# Point mutations in a nanobody against a Duncaniella hydrolase

The target was a YqiA/YcfP family alpha/beta fold hydrolase from Duncaniella.

Target sequence: MTKKMNDIVENISDTLPVMMYLHGFMSGANGAKQRQLQRKFKGRYRVIAPELDADPDSSLEVINRAIREEHPEIIIGTSLGGFMALECESGDADVVIVNPCLFPKSQLAQWVGEEHTYFCKRLDGVQTYTLTQATLDKYGRYDAVQSVRDNAPRVSALCSTADDLLGDSHVEALTGLVWDSYFKVVDDFGHQCKDAGMTHLYDLLELVIDRRRRMGGSPRTTSVNPGRDR

Starting nanobody, numbered sequentially along the chain: QVQLQESGGGLVQAGGSLRLSCAKSGRNFDINVMGWFRQAPGKEREFVAAINDEDDVPNYADSVKGRFTILRDKGMNTAYLQMNSLEPEDTAVYYCAASDMFGRSPKRYKFWGQGTQVTVSS

Predicted structure:
């Protein structure tokens, strides 16, 4: 009977809802943020994190394949991963973006042509990357702000006005588009979501999780903003 | 306002060791990397080592691999450079630097210390 109990426990873990984390520019699948999410939501969500590069076409294909295979309920993206979360085939998933890089063609231009070292160990063992103008130009085919409009109310956001890398670009673009109750603006963490930023992210995720439970899923695109939240 | 101050430089015999420290003061939420550069007389400032504050992934110039070790405290308020098996070619002014991202180019580093002299005698 102990062997059957262990099999049941393993199957229960496999039936957990899926949360997908999308990392930012020069990070990877095995970074601190996805490990923190895995620990925070152990027993509640199975956390997956595909490994992405800066090419939106190849990264979106990796993401969309993971979505088709795993059916995540919540997709979280930080920085450039926020862009990817908005542009992927998210279906009915709630999309949660943190300090999103909404205008990559302009906001990543400063890194074109130089060799960069990844923040974390990459799965393929290649630890450097050079961003090309050709890759950067591919972002011109996408409009992340329009993707927010198309997918509200199921888009939630955490932004910090202390983000020295992106400045207020995300706050300015998202104000009036993301529902007020699911749009958290703070000033106590930088571009990278760490320390206080992770606490804010957990709080926002609990709001999203509670809404999903109350509504039986994400808000539909035809949902009416309840007014006071906008 | 971020300020960086190096210490631990000095004169050492070839084959010896030194440990440099860099104290960071002031607040900037976007400092994720601390590192070391050096500048010998008549040469350009060159990358030595850097470390991030999340995954502790060190990065070294080839000329120092296996001899130098970069470390940091838990809060990224101090970075250290342990320099072993020093050679006369390691003689330089060593600069502490800080940035939001890894880079081997000095242009990627937003904050700099004033430098500390390391002299390796034969």
């Amino acid at each position: 009977m102990t062997k059957k109990m262990n099999d049941i426990v393993e199957n229960i873990s496999d039936t957990l809802p899926v949360m997908m984390y999308l990392h930012g520019f020069m990070s990877g699948a095995n970074g601190a943020k996805q490990r923190q999410l895995q620990r925070k939501f152990k027993g509640r969500y199975r956390v997956i994190a595909p490994e992405l590069d800066a090419d939106p076409d190849s990264s979106l294909e990796v993401i969309n394949r993971a979505i088709r295979e795993e059916h995540p309920e919540i997709i979280i993206g930080t920085s450039l991963g926020g862009f990817m979360a908005l542009e992927c085939e998210s279906g009915d998933a709630d999309v949660v973006i943190v300090n999103p890089c909404l205008f990559p063609k302009s906001q990543l231009a400063q890194w074109v042509g130089e060799e960069h070292t990844y923040f974390c160990k990459r799965l393929d063992g290649v630890q450097t990357y050079t961003l090309t103008q050709a890759t950067l130009d591919k972002y011109g085919r996408y409009d992340a702000v329009q993707s927010v409009r198309d997918n509200a109310p199921r888009v939630s956001a955490l932004c910090s006005t202390a983000d020295d890398l992106l400045g207020d670009s995300h706050v300015e673009a998202l104000t009036g588009l993301v529902w007020d109750s699911y749009f958290k603006v703070v000033d106590d963490f930088g571009h990278q979501c760490k320390d206080a930023g992770m606490t804010h992210l957990y709080d926002l995720l609990e709001l999203v999780i509670d809404r999903r439970r109350r509504m039986g899923g994400s808000p539909r695109t035809t949902s009416v903003n309840p007014g006071r939240d906008r | 306002q971020v300020q960086l101050q190096e210490s631990g430089g000095g004169l050492v015999q070839a084959g010896g060791s030194l440990r440099l420290s860099c104290a960071k003061s002031g607040r900037n939420f976007d400092i994720n990397v601390m590192g070391w550069f050096r500048q010998a007389p008549g040469k350009e400032r060159e990358f030595v080592a850097a470390i991030n504050d999340e995954d502790d992934v060190p990065n070294y110039a080839d000329s120092v691999k296996g001899r130098f070790t970069i470390l940091r405290d838990k809060g990224m308020n101090t970075a250290y450079l342990q320099m072993n098996s020093l050679e006369p070619e390691d003689t330089a002014v060593y600069y502490c630097a800080a940035s939001d991202m890894f880079g081997r180019s000095p242009k990627r580093y937003k904050f700099w210390g004033q430098g500390t002299q390391v002299t390796v005698s034969s």

All structures and binding outcomes described here were predicted by a computational model, and none was measured experimentally.

## Phe102Arg

Phe102Arg, in the nanobody's CDR3, reduced predicted binding relative to the starting design, which remained the parent sequence. The mutation exchanged an aromatic ring for a flexible, positively charged side chain. Neither sequence could be placed reliably on the target, so no contact explained the loss.

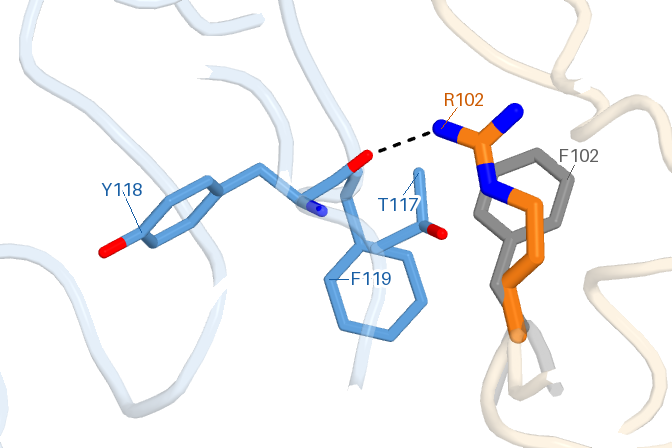
Phe102Arg near target Thr117, Tyr118 and Phe119, with the old side chain in gray, the new one in orange and target residues in blue. Here and below, any dashes link polar atoms that lie close in one sampled model; the text follows the consensus of the predictions, so the two can differ.

## Asp53Asn

Predicted binding was also reduced by Asp53Asn in CDR2. Asparagine preserves the size of aspartate but lacks its charge, which suggested that the charge was useful, although the binding geometry was too uncertain to identify a partner.

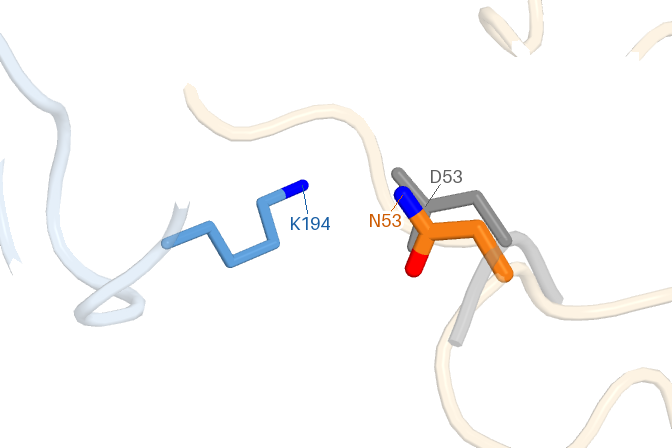
Asp53Asn with target Lys194.

## Asn28Tyr

The CDR1 mutation Asn28Tyr left predicted binding essentially unchanged and was not retained. The nanobody's placement was uncertain with either the small amide or the large aromatic ring.

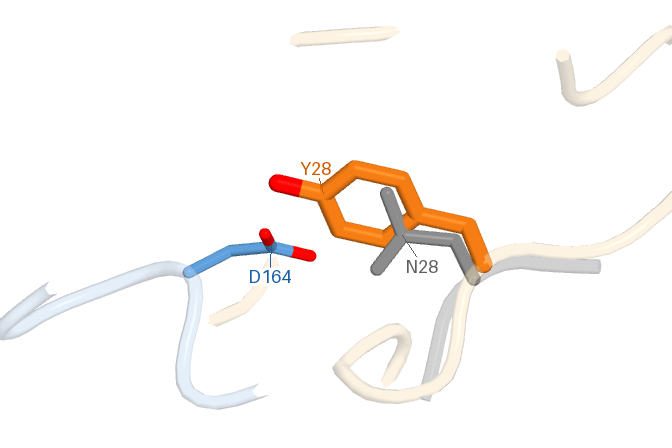
Asn28Tyr with target Asp164.

## Asp53Glu

Asp53Glu reduced predicted binding. Glutamate keeps the negative charge but carries it one methylene farther from the backbone. Together with the asparagine result, this implied that both charge and reach mattered here, though there was still no dependable complex to inspect.

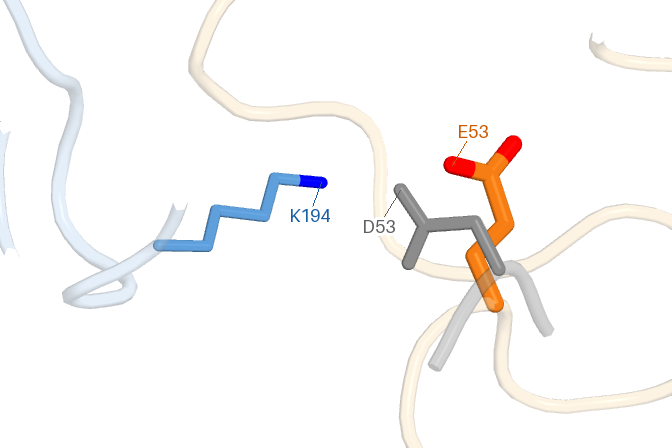
Asp53Glu with target Lys194.

## Asp55Gln

With Asp55Gln in CDR2, predicted binding stayed about the same, and the parent sequence was kept. A longer, neutral side chain seemed tolerated, but neither model was certain enough for contacts to be assigned.

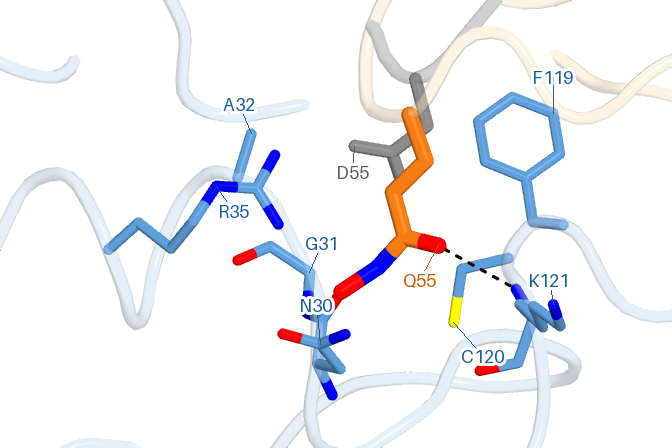
Asp55Gln among target residues including Ala32, Arg35, Phe119 and Cys120.

## Asp100Phe

Asp100Phe in CDR3 improved predicted binding, and this variant became the parent sequence. The nanobody now adopted a defined position, with Phe100 resting against target Phe119, Leu165, His191 and Gln192. This partly hydrophobic surface probably suited an aromatic ring better than a carboxylate, which is costly to remove from water.

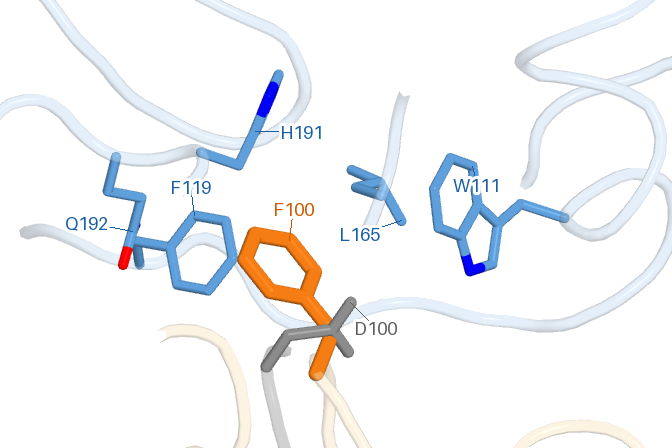
Asp100Phe with target Trp111, Phe119, Leu165, His191 and Gln192.

## Asn32Gln

On the new parent sequence, Asn32Gln in CDR1 reduced predicted binding and was discarded. Asn32 had only grazed target Gln192 and Lys194, yet with glutamine the binding geometry became uncertain again. Since both residues carry an amide, the extra length was the likely problem.

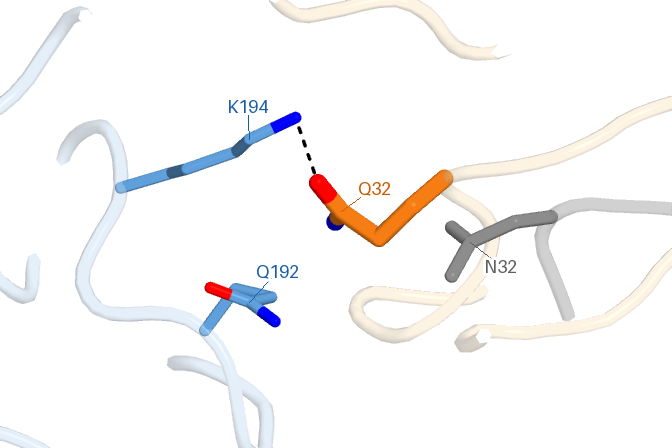
Asn32Gln with target Gln192 and Lys194.

## Gly103Thr

Predicted binding was greatly improved by Gly103Thr in CDR3, which joined Asp100Phe in the parent sequence. Glycine had made no consistent contact, and threonine only brushed target Glu115 and His116, too little to explain the gain.

Elsewhere, binder Asn32 gained a hydrogen bond to target Lys194, and binder Asn52 gained one to the backbone of target Phe119. Target Asp164 lost its hydrogen bond with binder Asn28 and its packing with binder Asp30, whose like charge now lay close by. Binder Phe100 also ceased to pack against target Phe119. Threonine restricts the backbone much more than glycine, so it may have steadied CDR3 and changed how the whole nanobody was seated.

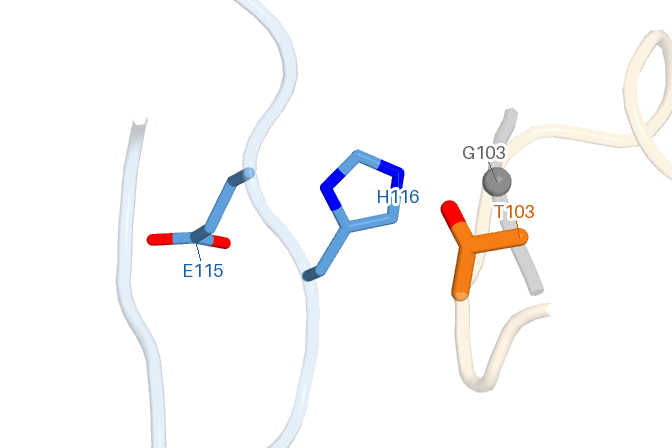
Gly103Thr with target Glu115 and His116.

## Phe29Met

Phe29Met in CDR1 reduced predicted binding. The ring had lain against target Ala162, Asp188, Phe189 and Gly190, whereas methionine kept only Asp188 and Phe189. Among other shifts, binder Glu54 exchanged its contacts with target Ala32 for a salt bridge to Lys33, and binder Met101 lost its packing against target Met26. A broad, flat ring probably covered the patch around target Phe189 better than a flexible chain could.

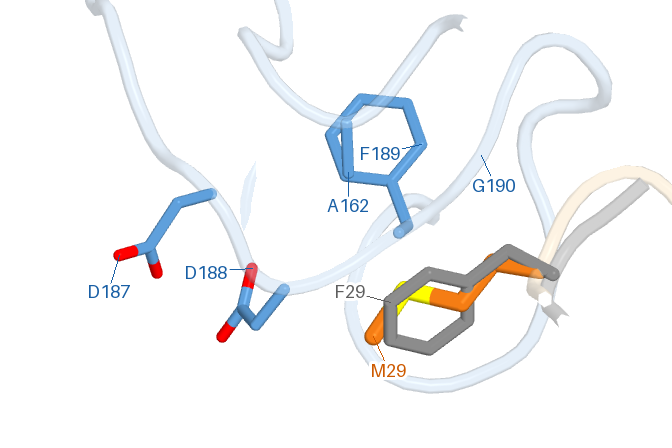
Phe29Met with target Ala162 and the loop from Asp187 to Gly190.

## Asp53Asn revisited

Applied to the Asp100Phe + Gly103Thr parent sequence, Asp53Asn again reduced predicted binding. This time the model offered a reason: Asp53 formed a salt bridge with target Lys194, while the neutral amide made only marginal contact. The hydrogen bonds from binder Asn32 to target Lys194 and from binder Asn52 to the target Phe119 backbone also disappeared. Binder Glu54 took up a salt bridge with Lys194, apparently an inadequate substitute for the original arrangement.

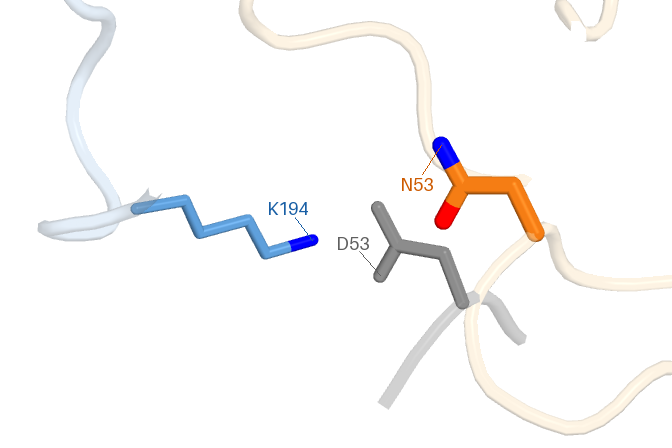
Asp53Asn beside target Lys194.

## Phe29Tyr

Phe29Tyr made no appreciable difference to predicted binding, so phenylalanine stayed. Tyrosine covered the same target residues, Ala162, Asp188, Phe189 and Gly190. Set against the methionine result, this suggested that the ring was the useful feature and that a hydroxyl added little.

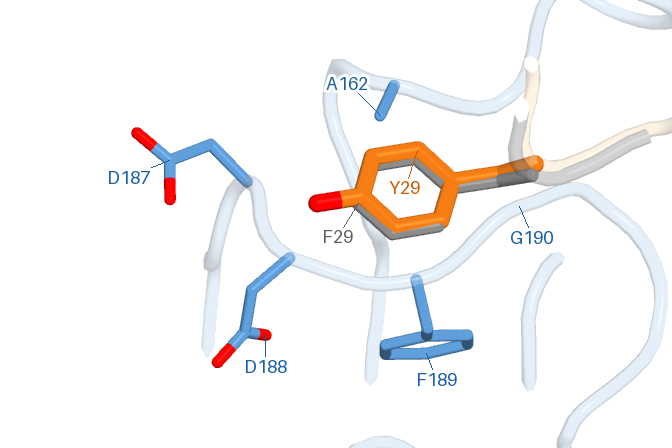
Phe29Tyr with target Ala162, Asp187, Asp188, Phe189 and Gly190.

## Pro58Thr

A large improvement in predicted binding came with Pro58Thr in CDR2, and the mutation was carried forward. Neither proline nor threonine made lasting contact with the target, so the effect appeared indirect. Neighboring binder Val57 gained packing against target Phe119. Binder Glu54 formed a salt bridge with target Lys33 and packed against Lys194, while giving up its hydrogen bond to the backbone of target Ala32. Removing proline's backbone constraint may have allowed CDR2 to fit this surface more closely.

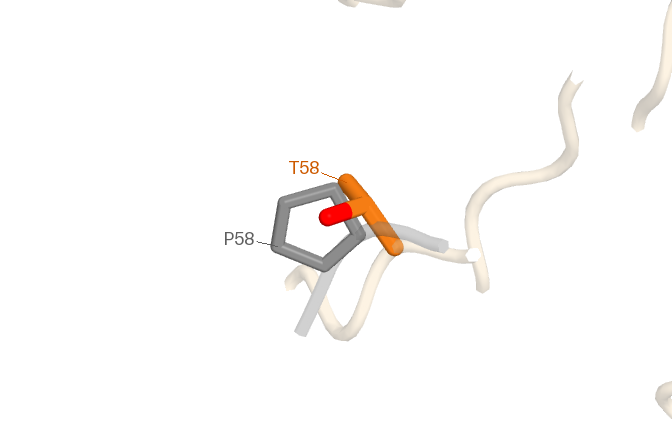
Pro58Thr, with no target residue near enough to be drawn.

## Phe102Met

Against the parent sequence that now included Thr58, Phe102Met left predicted binding about level and was not adopted. Both residues packed against target Thr117 and formed a backbone-to-backbone hydrogen bond with it, but methionine lost the ring's contact with target Phe119. Binder Phe100 and Met101 both gained packing against Phe119, which may have compensated. Farther away, binder Glu54 traded its contacts with target Lys33 and Lys194 for a hydrogen bond to the Ala32 backbone.

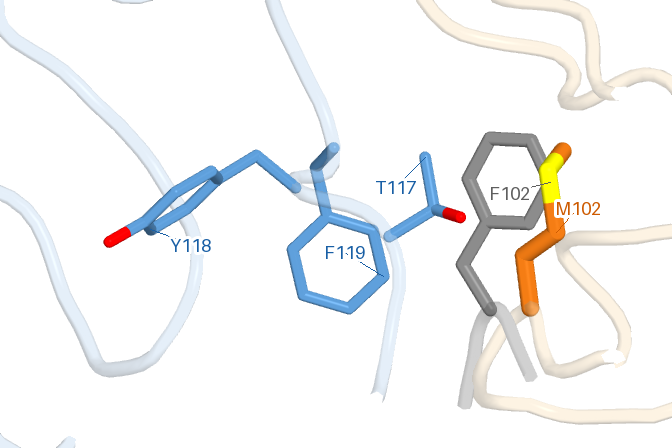
Phe102Met with target Thr117, Tyr118 and Phe119.

## Phe29Tyr revisited

Predicted binding was again effectively unchanged when Phe29Tyr was tested with Thr58 present, and the parent sequence stood. Either ring lay against target Ala162, Asp188, Phe189 and Gly190, supporting the view that the two were interchangeable here.

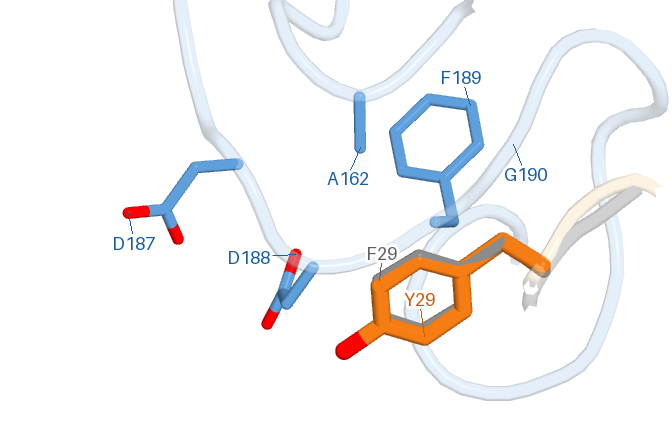
Phe29Tyr beside target Ala162 and residues Asp187 to Gly190.

## Val57Ala

The CDR2 mutation Val57Ala reduced predicted binding. Valine had packed against target Phe119 and Cys120, whereas alanine only skimmed these residues and Tyr118. A lone methyl group was probably too small to supply the hydrophobic contact made by the branched side chain.

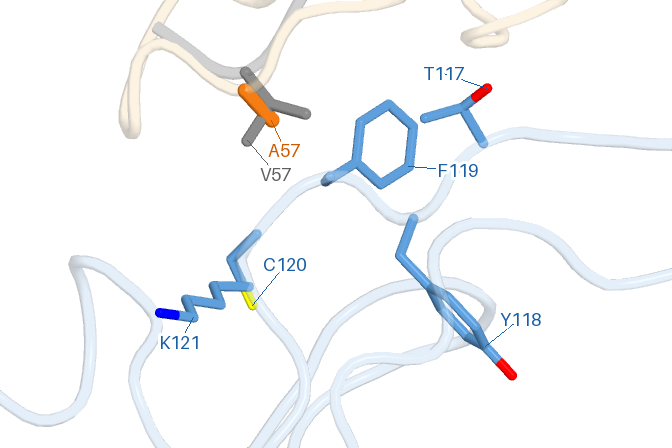
Val57Ala with the target loop from Thr117 to Lys121.

## Phe102Asp

Predicted binding was reduced with Phe102Asp. Aspartate retained the backbone hydrogen bond and packing with target Thr117 but lost contact with Phe119. Binder Glu54 also shifted from target Ala32 and Lys194 toward Ser27 and Phe119. Because methionine at position 102 had lost the Phe119 contact without penalty, the likelier cause was the cost of placing a charge at this partly nonpolar site. The earlier arginine result was consistent with that reading.

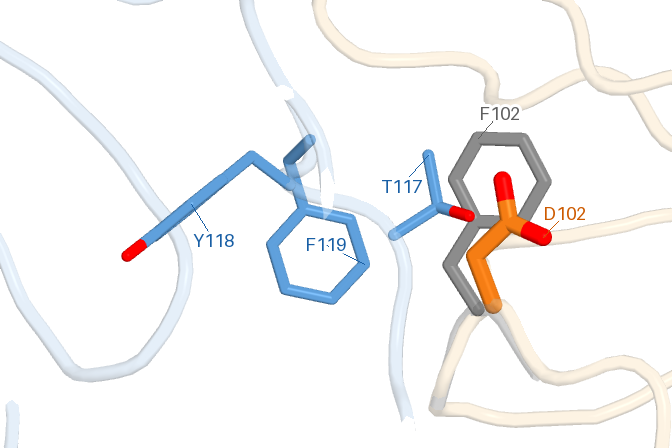
Phe102Asp with target Thr117, Tyr118 and Phe119.

## The resulting design and the target's preferences

The best design was Pro58Thr + Asp100Phe + Gly103Thr. Its predicted binding was greatly improved over that of the starting nanobody, and its interface was modelled with confidence.

Final sequence: QVQLQESGGGLVQAGGSLRLSCAKSGRNFDINVMGWFRQAPGKEREFVAAINDEDDVTNYADSVKGRFTILRDKGMNTAYLQMNSLEPEDTAVYYCAASFMFTRSPKRYKFWGQGTQVTVSS

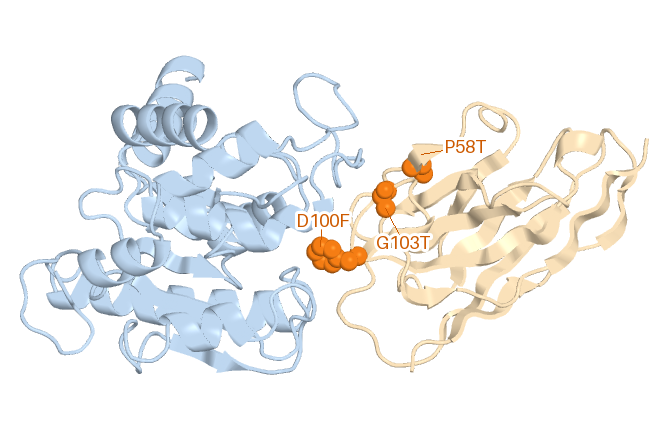
The whole final complex, with the target in pale blue, the nanobody in pale orange and the side chains of Pro58Thr + Asp100Phe + Gly103Thr as orange spheres.

The predictions favored hydrophobic contact from all three CDRs. In CDR3, Phe100 lay against target Trp111, Leu165 and His191, and Met101 against target Phe25, Trp111 and His116. Position 102 accepted phenylalanine or methionine beside target Thr117. In CDR1, position 29 did best with phenylalanine or tyrosine over the target Phe189 loop, and in CDR2, position 57 benefited from the bulk of valine against target Phe119 and Cys120.

Among polar residues, the predictions favored the short side chains of Asp53 and Asn32, both directed at target Lys194. Binder Glu54, Asp55 and Arg108 formed salt bridges with target Lys33, Arg35 and Glu114, respectively, but their importance in the final complex was not tested. The largest predicted gains came from threonine at positions 58 and 103, which had little or no target contact and probably acted through loop shape.

The changes to avoid, as far as the predictions showed, were placing a charge at binder position 102, returning to aspartate at 100, neutralizing or lengthening Asp53, lengthening Asn32, shrinking Val57 and removing the ring at position 29.